User: The target is pumpkin fruit chymotrypsin inhibitor: MAEKSSWPELVGEDGEEAVKIIQQENPSLDVILMPRGQNWATLDCRPNRVRVFNDESGKVNSIPRIG

The starting antibody Fv, numbered sequentially along each chain, is: VH: EVQLVESGGGLVQPGGSLRLSCAASGFTFSDYLMNWVRQAPGKGLEWVGEIESKSEGGTTHYAESVKGRFTISRDDSKNSLYLQMNSLKTEDTAVYYCARLAILIDTNTGEVNYESPWGQGTTVTVSS VL: DIVMTQTPLSLSVTPGQPASISCKSSQSLVHLDFPTMLNWVLQKPGQSPQRLIYEASNRDSGVPDRFSGSGSGTDFTLKISRVEAEDVGVYYCMQTFLPITFGQGTKLEIK

A model of the two together, with the target as the first chain:
């Protein structure tokens, strides 16, 4: 059963801080901070992964979500 | 031109080991999650496993039938994907394909790179 | 694991006639706002597999418009409006959640 599965409230926040927040909320997740400015990724879905995308300044620029 | 070329197949006895290689060209290999898929003689397609791009963690996942015996790795500097197969069984006899099964998407623009190349395959025969 | 069940497993079609292949998944392929992760793959005799349809209904580049995919949730269909000799081969549906799974394949032949 999926509890919280997305973090819209973290868009615009510091990427490193966003990773910490998600990891604290659910320590079992595989939270991945993508390289700054890299917005492309494979379109796949994994049940315990959260990819955190960020812009060149390190700010979260899309909604982090499980998948 | 996008290409995937497998090599390293051959005849091996049960319990043996073999290492397959897949040489990639014509695309930025390091950006892509890569897959191994196999096909036993006269049978359908079976996923073997995957390896993520390094920027996404480089994590591997395996079909239950090969977990613990097969190891997928990549060398982005050589544009190469590898499959190390240990403790081989007769049911591992198959043509092995490397493939790019997932679409690459830009999360900001929605732009899609939807090419899905497969290699020509390399044959592994496990027989006494 | 998500089991993909294809019907029929074999199909013999007169040239110019339509063909239809069903694929059913054991679980819904809907997850959040992700695209439907259902593909159709063709393996022609003696060749490597090639993808025809991605995201249930989108044709890959170079795939003739006589091929169409449809469906959602658990029920998916590949249709060929008029079968040609070059369409012979084995058609697989494939879902790309983990673990990735294929249907059993449907062999299309010309009668």
């Amino acid at each position: 059963m999926a509890e919280k599965s997305s973090w819209p409230e973290l868009v615009g926040e510091d990427g490193e801080e966003a990773v910490k927040i998600i990891q604290q909320e659910n320590p079992s997740l595989d939270v991945i901070l993508m390289p700054r400015g890299q917005n492309w990724a494979t379109l796949d879905c994994r049940p315990n992964r959260v990819r955190v995308f960020n812009d060149e300044s390190g700010k979260v620029n899309s909604i982090p979500r499980i998948g | 031109e996008v290409q995937l070329v497998e090599s390293g197949g051959g005849l091996v006895q049960p319990g043996g080991s073999l290492r397959l290689s897949c040489a990639a060209s014509g695309f930025t290999f390091s950006d892509y999650l890569m897959n191994w898929v196999r096909q036993a003689p006269g049978k359908g397609l079976e996923w073997v496993g995957e390896i993520e791009s390094k920027s996404e963690g480089g994590t591997t996942h395996y079909a239950e039938s090969v977990k613990g015996r097969f190891t997928i790795s990549r060398d982005d500097s050589k544009n190469s994907l590898y499959l190390q197969m240990n403790s081989l069984k007769t049911e591992d006899t198959a043509v092995y394909y490397c493939a790019r099964l997932a679409i690459l998407i830009d999360t900001n623009t929605g732009e899609v790179n939807y090419e899905s190349p497969w290699g020509q395959g390399t044959t592994v025969t496990v027989s006494s | 694991d998500i089991v993909m069940t294809q019907t029929p497993l074999s199909l013999s079609v007169t040239p110019g006639q339509p063909a239809s292949i069903s694929c059913k998944s054991s679980q819904s392929l809907v997850h959040l706002d992700f695209p439907t992760m259902l593909n159709w793959v063709l393996q022609k005799p003696g060749q490597s597999p090639q993808r025809l349809i991605y995201e249930a209904s989108n044709r890959d580049s170079g795939v003739p418009d006589r091929f169409s995919g449809s469906g959602s949730g658990t029920d998916f269909t590949l249709k060929i409006s008029r079968v040609e000799a070059e369409d012979v081969g084995v058609y697989y549906c494939m879902q790309t959640f983990l673990p990735i799974t294929f249907g059993q394949g449907t062999k299309l032949e010309i009668k």

Expert: All structures and binding outcomes here are computer predictions, not measurements.

User: Is the variant with tryptophan in place of VH Leu33 and arginine in place of VH Thr59 a weaker or stronger partner for the target?

Expert: Weaker, the prediction suggests. Leu33 in CDR-H1 only grazes target Thr42 and Asp44, as Thr59 in CDR-H2 does target Asp30. The variant cannot be placed reliably on the target, so contacts cannot explain the decline. The starting design remains the current lead.

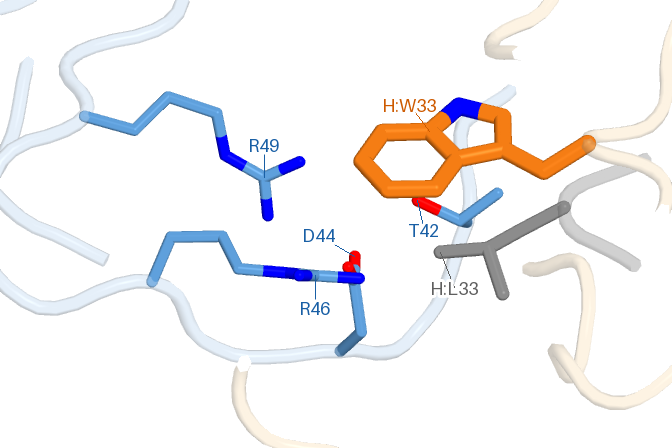
Tryptophan in place of VH Leu33, with the old side chain gray, the new one orange, and target Thr42, Asp44, Arg46 and Arg49 blue. Here and below, any dashes link polar atoms that lie close in one sampled model; the description keeps to bonds found in a majority of the models.

User: Does aspartate in place of VH Thr107 make the antibody bind better?

Expert: No, predicted binding stays about the same. This CDR-H3 position keeps its backbone hydrogen bond with target Asn39. Aspartate gives up another hydrogen bond to that residue, but bonds to target Ser62 and rests against target Phe53. The trade appears even, and the mutation is not kept.

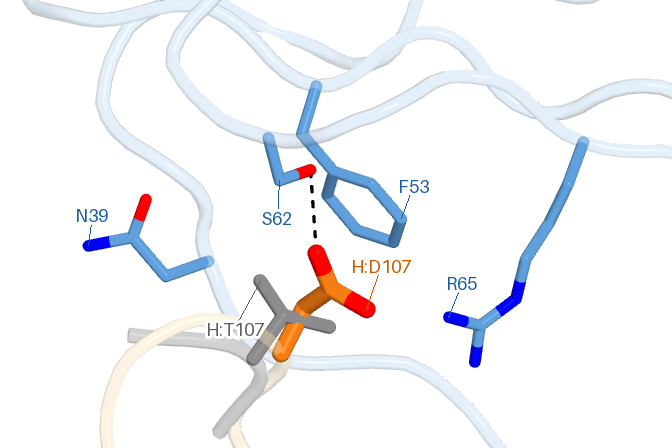
Aspartate in place of VH Thr107, with target Asn39, Phe53, Ser62 and Arg65.

User: Evaluate the effect of threonine in place of VH Tyr32 on affinity.

Expert: There is no discernible effect on predicted affinity. Neither side chain at this CDR-H1 position holds a lasting contact with the target, which may be why the mutation matters little despite some shifts elsewhere. The current lead stands.

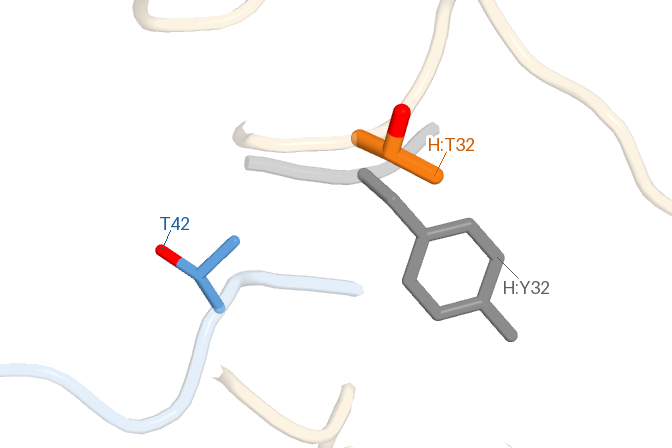
Threonine in place of VH Tyr32, with target Thr42.

User: Suppose there were phenylalanine in place of VL His31 and tyrosine in place of VL Leu32. Would this be a poorer binder?

Expert: No, it is predicted to be about as good. In CDR-L1, His31 touches target Cys45 and hydrogen-bonds to the backbone of target Ile66. Phenylalanine loses that bond but lies against target Cys45, Pro47 and Ile66. Tyrosine firms up leucine's faint contact with target Ser5 and Ile66. The added packing may only offset the lost bond, and neither mutation is kept.

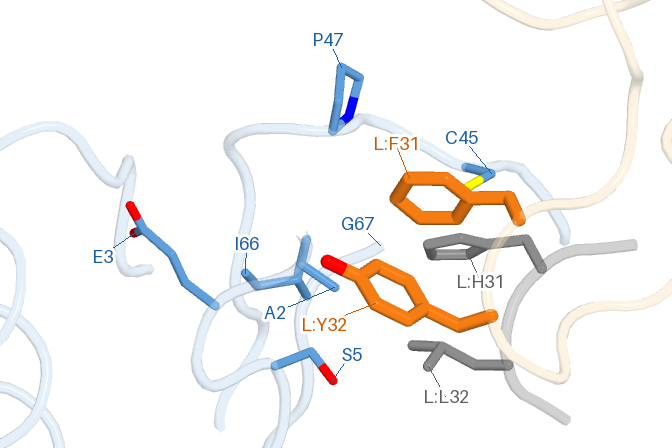
Phenylalanine in place of VL His31 and tyrosine in place of VL Leu32, with target residues including Ser5, Cys45, Pro47 and Ile66.

User: In deciding what to keep, should I expect worse binding with tyrosine in place of VH Ser55 and glutamine in place of VH Thr59?

Expert: No, expect about the same as the current lead. Ser55 in CDR-H2 touches target Pro35 and hydrogen-bonds to target Gln38, whereas tyrosine leans on both without the bond. Glutamine, like threonine, hardly reaches target Asp30. The variant is set aside.

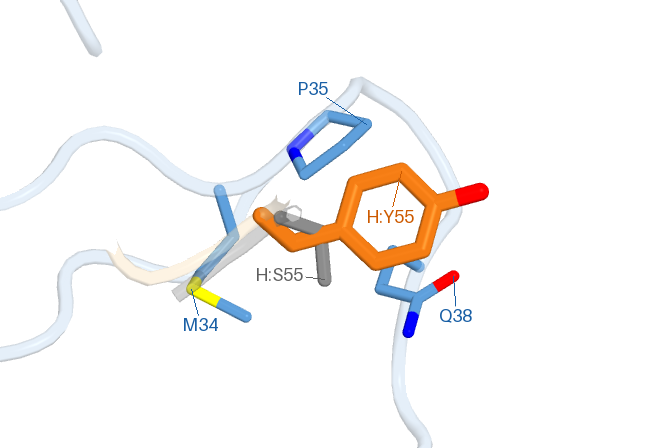
Tyrosine in place of VH Ser55, with target Met34, Pro35 and Gln38.

User: Should I expect phenylalanine in place of VH Ala102 to boost binding?

Expert: Yes, a large boost is predicted. Alanine at this CDR-H3 position reaches only target Thr42, while phenylalanine spans target Thr42 and Asp44. VH Glu56 also settles against target Thr42, although VL Met37 loses target Leu43. The broad ring probably fills space that a methyl group leaves empty. This variant becomes the current lead.

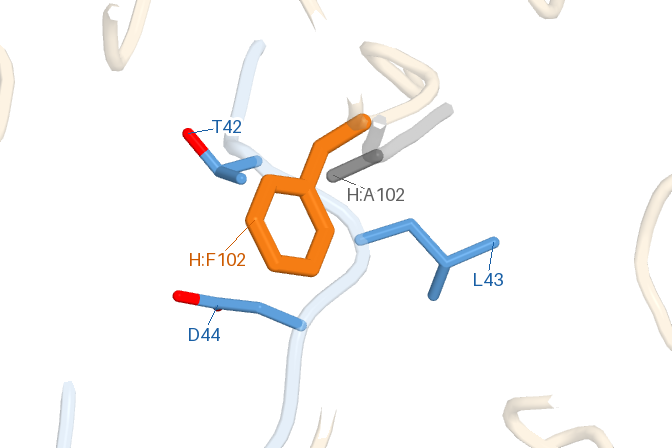
Phenylalanine in place of VH Ala102, with target Thr42, Leu43 and Asp44.

User: Does threonine in place of VH Phe102 make a weaker or stronger partner?

Expert: Far weaker, by the prediction. Where the ring presses on target Thr42 and Asp44, threonine merely brushes those residues and target Leu43. VH Leu33 also loses contact with target Thr42. A short, branched side chain seems unable to bridge the gap, so Phe102 stays.

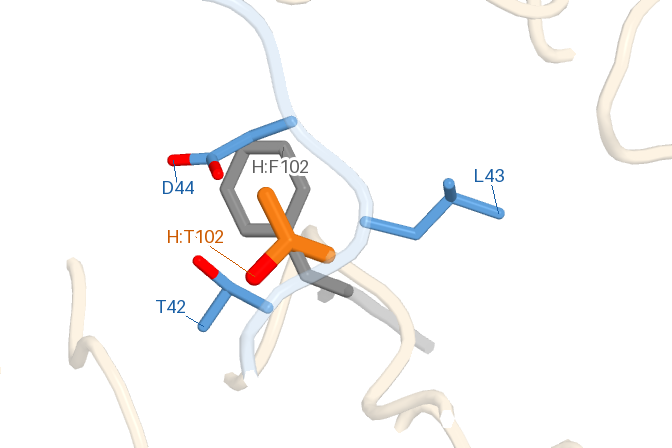
Threonine in place of VH Phe102, with target Thr42, Leu43 and Asp44.

User: Do valine in place of VH Thr107 and isoleucine in place of VH Asn108 improve binding?

Expert: Yes, predicted binding goes up. Both original CDR-H3 side chains hydrogen-bond to target Asn39, and those bonds disappear. Valine keeps the backbone bond to that residue and the contact with target Phe53, and now also packs against target Asn39. Isoleucine touches target Asn39 and extends to Asn61. Nonpolar packing may serve better here than bonds that compete with water, though the credit belongs to the pair. Both join the current lead.

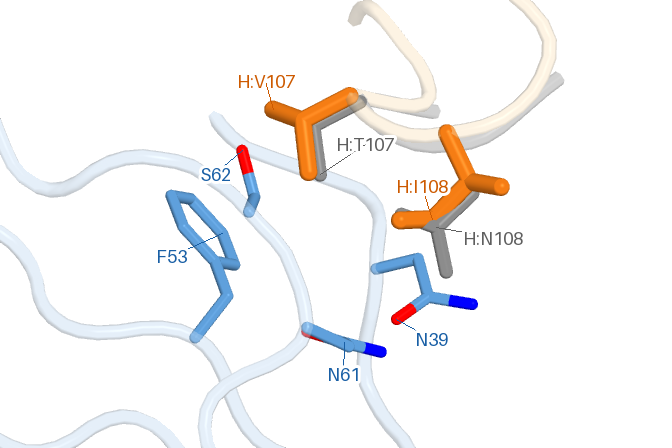
Valine in place of VH Thr107 and isoleucine in place of VH Asn108, with target Asn39, Phe53, Asn61 and Ser62.

User: Evaluate arginine in place of VH Asp31 together with tyrosine in place of VH Phe102.

Expert: Computed affinity is essentially unchanged. Tyrosine covers target Thr42 and Asp44 as phenylalanine does, consistent with the ring being what matters. In CDR-H1, aspartate's contact with target Trp40 fades to a light touch with arginine. Neither mutation is carried forward.

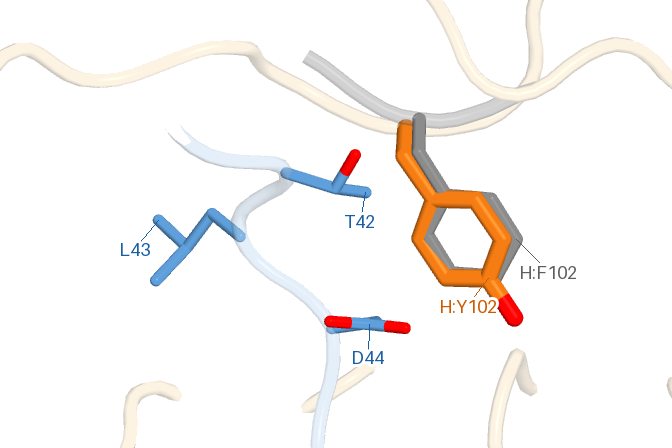
Tyrosine in place of VH Phe102, with target Thr42, Leu43 and Asp44.

User: Suppose there were histidine in place of VH Leu104 and tyrosine in place of VH Val107. Would binding be poorer?

Expert: No, it is modelled as about equally good. Histidine keeps leucine's CDR-H3 contacts with target Trp40 and Ala41. Tyrosine retains the backbone bond to target Asn39, lies against target Ala41 and Phe53, and hydrogen-bonds to target Arg51 and the Thr42 backbone. However, VH Glu56 loses its packing against target Ala41 and Thr42, perhaps cancelling the gains. The current lead is unchanged.

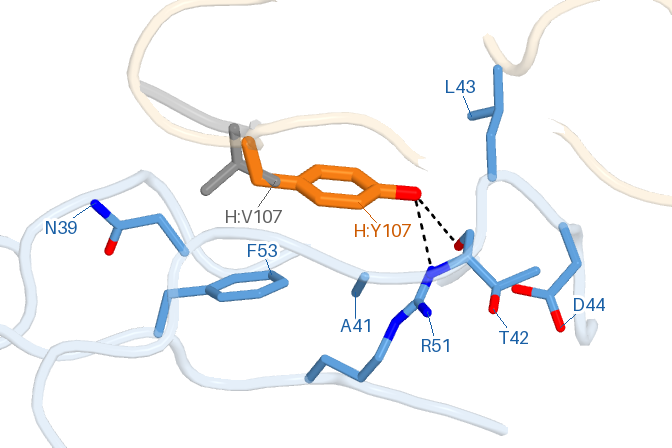
Tyrosine in place of VH Val107, with target residues including Asn39, Ala41, Thr42, Arg51 and Phe53.

User: Should the variant with just phenylalanine in place of VL His31 bind worse than the current lead?

Expert: No, it is expected to bind about the same. Histidine touches target Cys45, and phenylalanine adds target Pro47 and Ile66. The contacts do not explain why this wider hydrophobic footprint brings no benefit. Histidine stays.

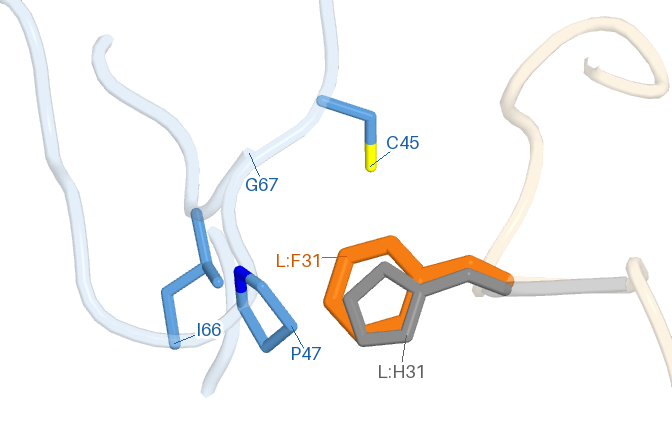
Phenylalanine in place of VL His31, with target Cys45, Pro47, Ile66 and Gly67.

User: Should I expect a boost from asparagine in place of VH Ile108 and tyrosine in place of VL His31?

Expert: No, expect no change. The restored asparagine regains its hydrogen bond to target Asn39 and loses target Asn61. Tyrosine reaches beyond target Cys45 to Pro47 and Ile66, bonding to the proline's backbone, while VH Glu50 loses a salt bridge with target Arg46. Ile108 may be dispensable, but the tyrosine could be masking its loss. The current lead stands.

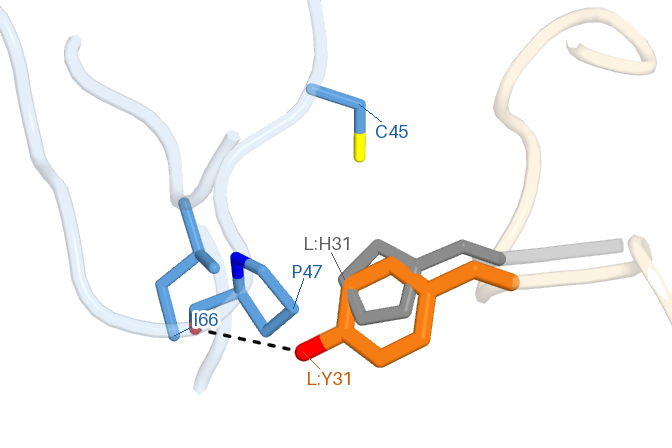
Tyrosine in place of VL His31, with target Cys45, Pro47 and Ile66.

User: Is the variant with phenylalanine in place of VL His31 and isoleucine in place of VL Leu98 a weaker or stronger partner?

Expert: Apparently neither, according to the prediction. Phenylalanine again adds target Pro47 and Ile66 to the Cys45 contact. In CDR-L3, leucine rests against target Arg46, which isoleucine scarcely reaches, and elsewhere VH Glu52 gains a salt bridge with target Arg49. Neither mutation is kept.

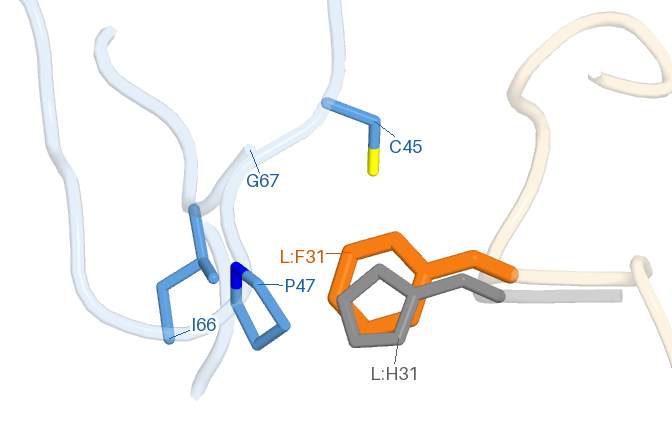
Phenylalanine in place of VL His31, alongside target Cys45, Pro47, Ile66 and Gly67.

User: Do histidine in place of VH Phe102 and phenylalanine in place of VH Leu104 make it bind better?

Expert: Yes, modelled binding goes up. Histidine keeps a ring against target Thr42 and Asp44, and Phe104 adds target Thr42 to leucine's contacts with target Trp40 and Ala41. A polar ring may suit the acidic neighbor, and the larger Phe104 may cover the target strand more fully, but their contributions cannot be separated. Elsewhere, VH Leu33 gains target Asp44 and VH Glu52 pairs with target Arg49, while VH Glu50 loses its salt bridge and VH Ile105 loses target Leu43. This variant becomes the current lead.

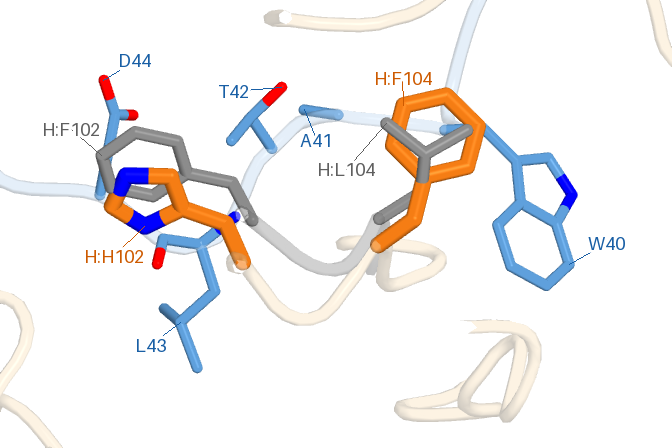
Histidine in place of VH Phe102 and phenylalanine in place of VH Leu104, with target Trp40 through Asp44.

User: Evaluate the effect of arginine in place of VH Asp31 and asparagine in place of VH Ile103.

Expert: No discernible effect on affinity is predicted. Asp31 has no stable target contact in the current lead, whereas arginine lies against target Trp40. In CDR-H3, asparagine preserves both isoleucine's packing against target Leu43 and its backbone hydrogen bond there, which needs no particular side chain. The variant is not carried forward.

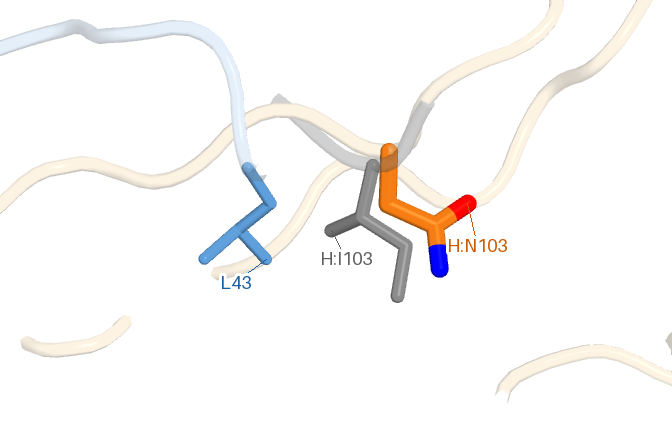
Asparagine in place of VH Ile103, with target Leu43.

User: Suppose arginine in place of VH Asp31 were the only mutation. Would this be a poorer binder?

Expert: Yes, a poorer one is predicted. Arginine only skims target Trp40 here, and aspartate has no firm contact to lose. The cost may be indirect: VH Leu33 loses target Asp44, and VH Glu56 loses its backbone hydrogen bond to target Arg49 and its packing against target Arg51. The neutral results in paired variants suggest that this arginine's effect depends on context. Asp31 stays.

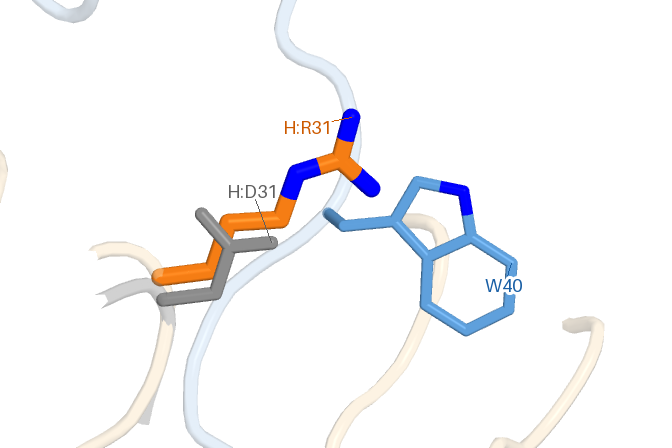
Arginine in place of VH Asp31, with target Trp40.

User: Should the variant with asparagine in place of VH Ile103 and phenylalanine in place of VL His31 bind worse than the current lead?

Expert: No, the prediction puts them about level. Asparagine again preserves the backbone bond and packing with target Leu43. VL His31 now only grazes target Cys45, while phenylalanine covers target Cys45, Pro47 and Ile66, once more without a net gain. The current lead stays.

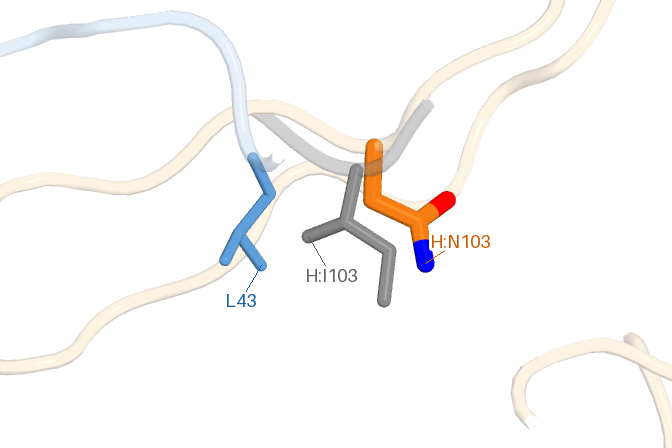
Asparagine in place of VH Ile103, beside target Leu43.

User: Should I expect tyrosine in place of VH Glu56 and aspartate in place of VH Thr59 to boost binding?

Expert: No, expect a decline. Glu56 in CDR-H2 forms a salt bridge with target Arg51, hydrogen-bonds to target Thr42 and Arg49, and touches target Met34 and Ala41. Tyrosine gives up those polar links, lying against target Met34, Pro35, Gln38 and Ala41 and bonding to the target Trp40 backbone. Aspartate also loses threonine's hydrogen bond to target Arg46. Breaking this polar network is a plausible cause, though neither mutation can be singled out. Both are dropped.

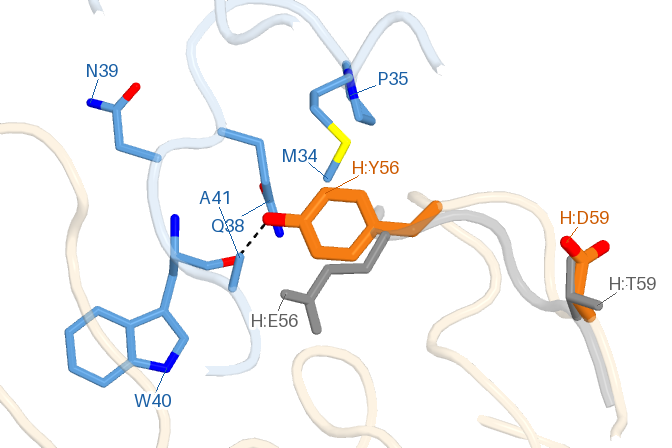
Tyrosine in place of VH Glu56 and aspartate in place of VH Thr59, with the old binder laid onto the new pose and target Met34, Pro35 and Gln38 through Ala41 drawn.

User: Which design is best overall?

Expert: The current lead, which is predicted to bind far better than the start. Its mutations are all in CDR-H3 of VH: histidine in place of Ala102, phenylalanine in place of Leu104, valine in place of Thr107 and isoleucine in place of Asn108.

Its sequence is: VH: EVQLVESGGGLVQPGGSLRLSCAASGFTFSDYLMNWVRQAPGKGLEWVGEIESKSEGGTTHYAESVKGRFTISRDDSKNSLYLQMNSLKTEDTAVYYCARLHIFIDVITGEVNYESPWGQGTTVTVSS VL: DIVMTQTPLSLSVTPGQPASISCKSSQSLVHLDFPTMLNWVLQKPGQSPQRLIYEASNRDSGVPDRFSGSGSGTDFTLKISRVEAEDVGVYYCMQTFLPITFGQGTKLEIK

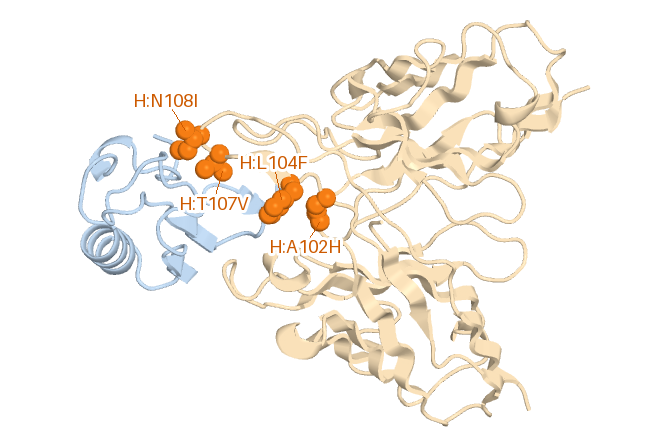
The whole final complex, with the target pale blue, the binder pale orange and the side chains that differ from the start as orange spheres.

User: What does this target want from a binder?

Expert: The predictions favor a CDR-H3 that pairs backbone to backbone with the target, joining VH 103, 105 and 107 to target Leu43, Ala41 and Asn39. The clearest preference is for an aromatic ring at VH 102, over target Thr42 and Asp44. Histidine there with phenylalanine at VH 104 fares best, and the nonpolar pair VH Val107 and Ile108 is favored near target Asn39, Phe53 and Asn61.

Around that core, the best design keeps acidic side chains facing the target's arginines: VH Glu52 at Arg46 and Arg49, VH Glu56 at Arg51, and VL Asp33 at Arg65. VL Phe34, Pro35 and Phe97 supply nonpolar packing around target Leu43 and Cys45. Most of these positions are never varied, so their value is inferred from the modelled contacts.

The predictions argue against alanine or threonine at VH 102, arginine alone at VH 31, and the VH pairs Trp33 with Arg59 and Tyr56 with Asp59. Larger rings at VL 31 add contacts without improving predicted binding, so extra contact alone is not a reason to keep a mutation.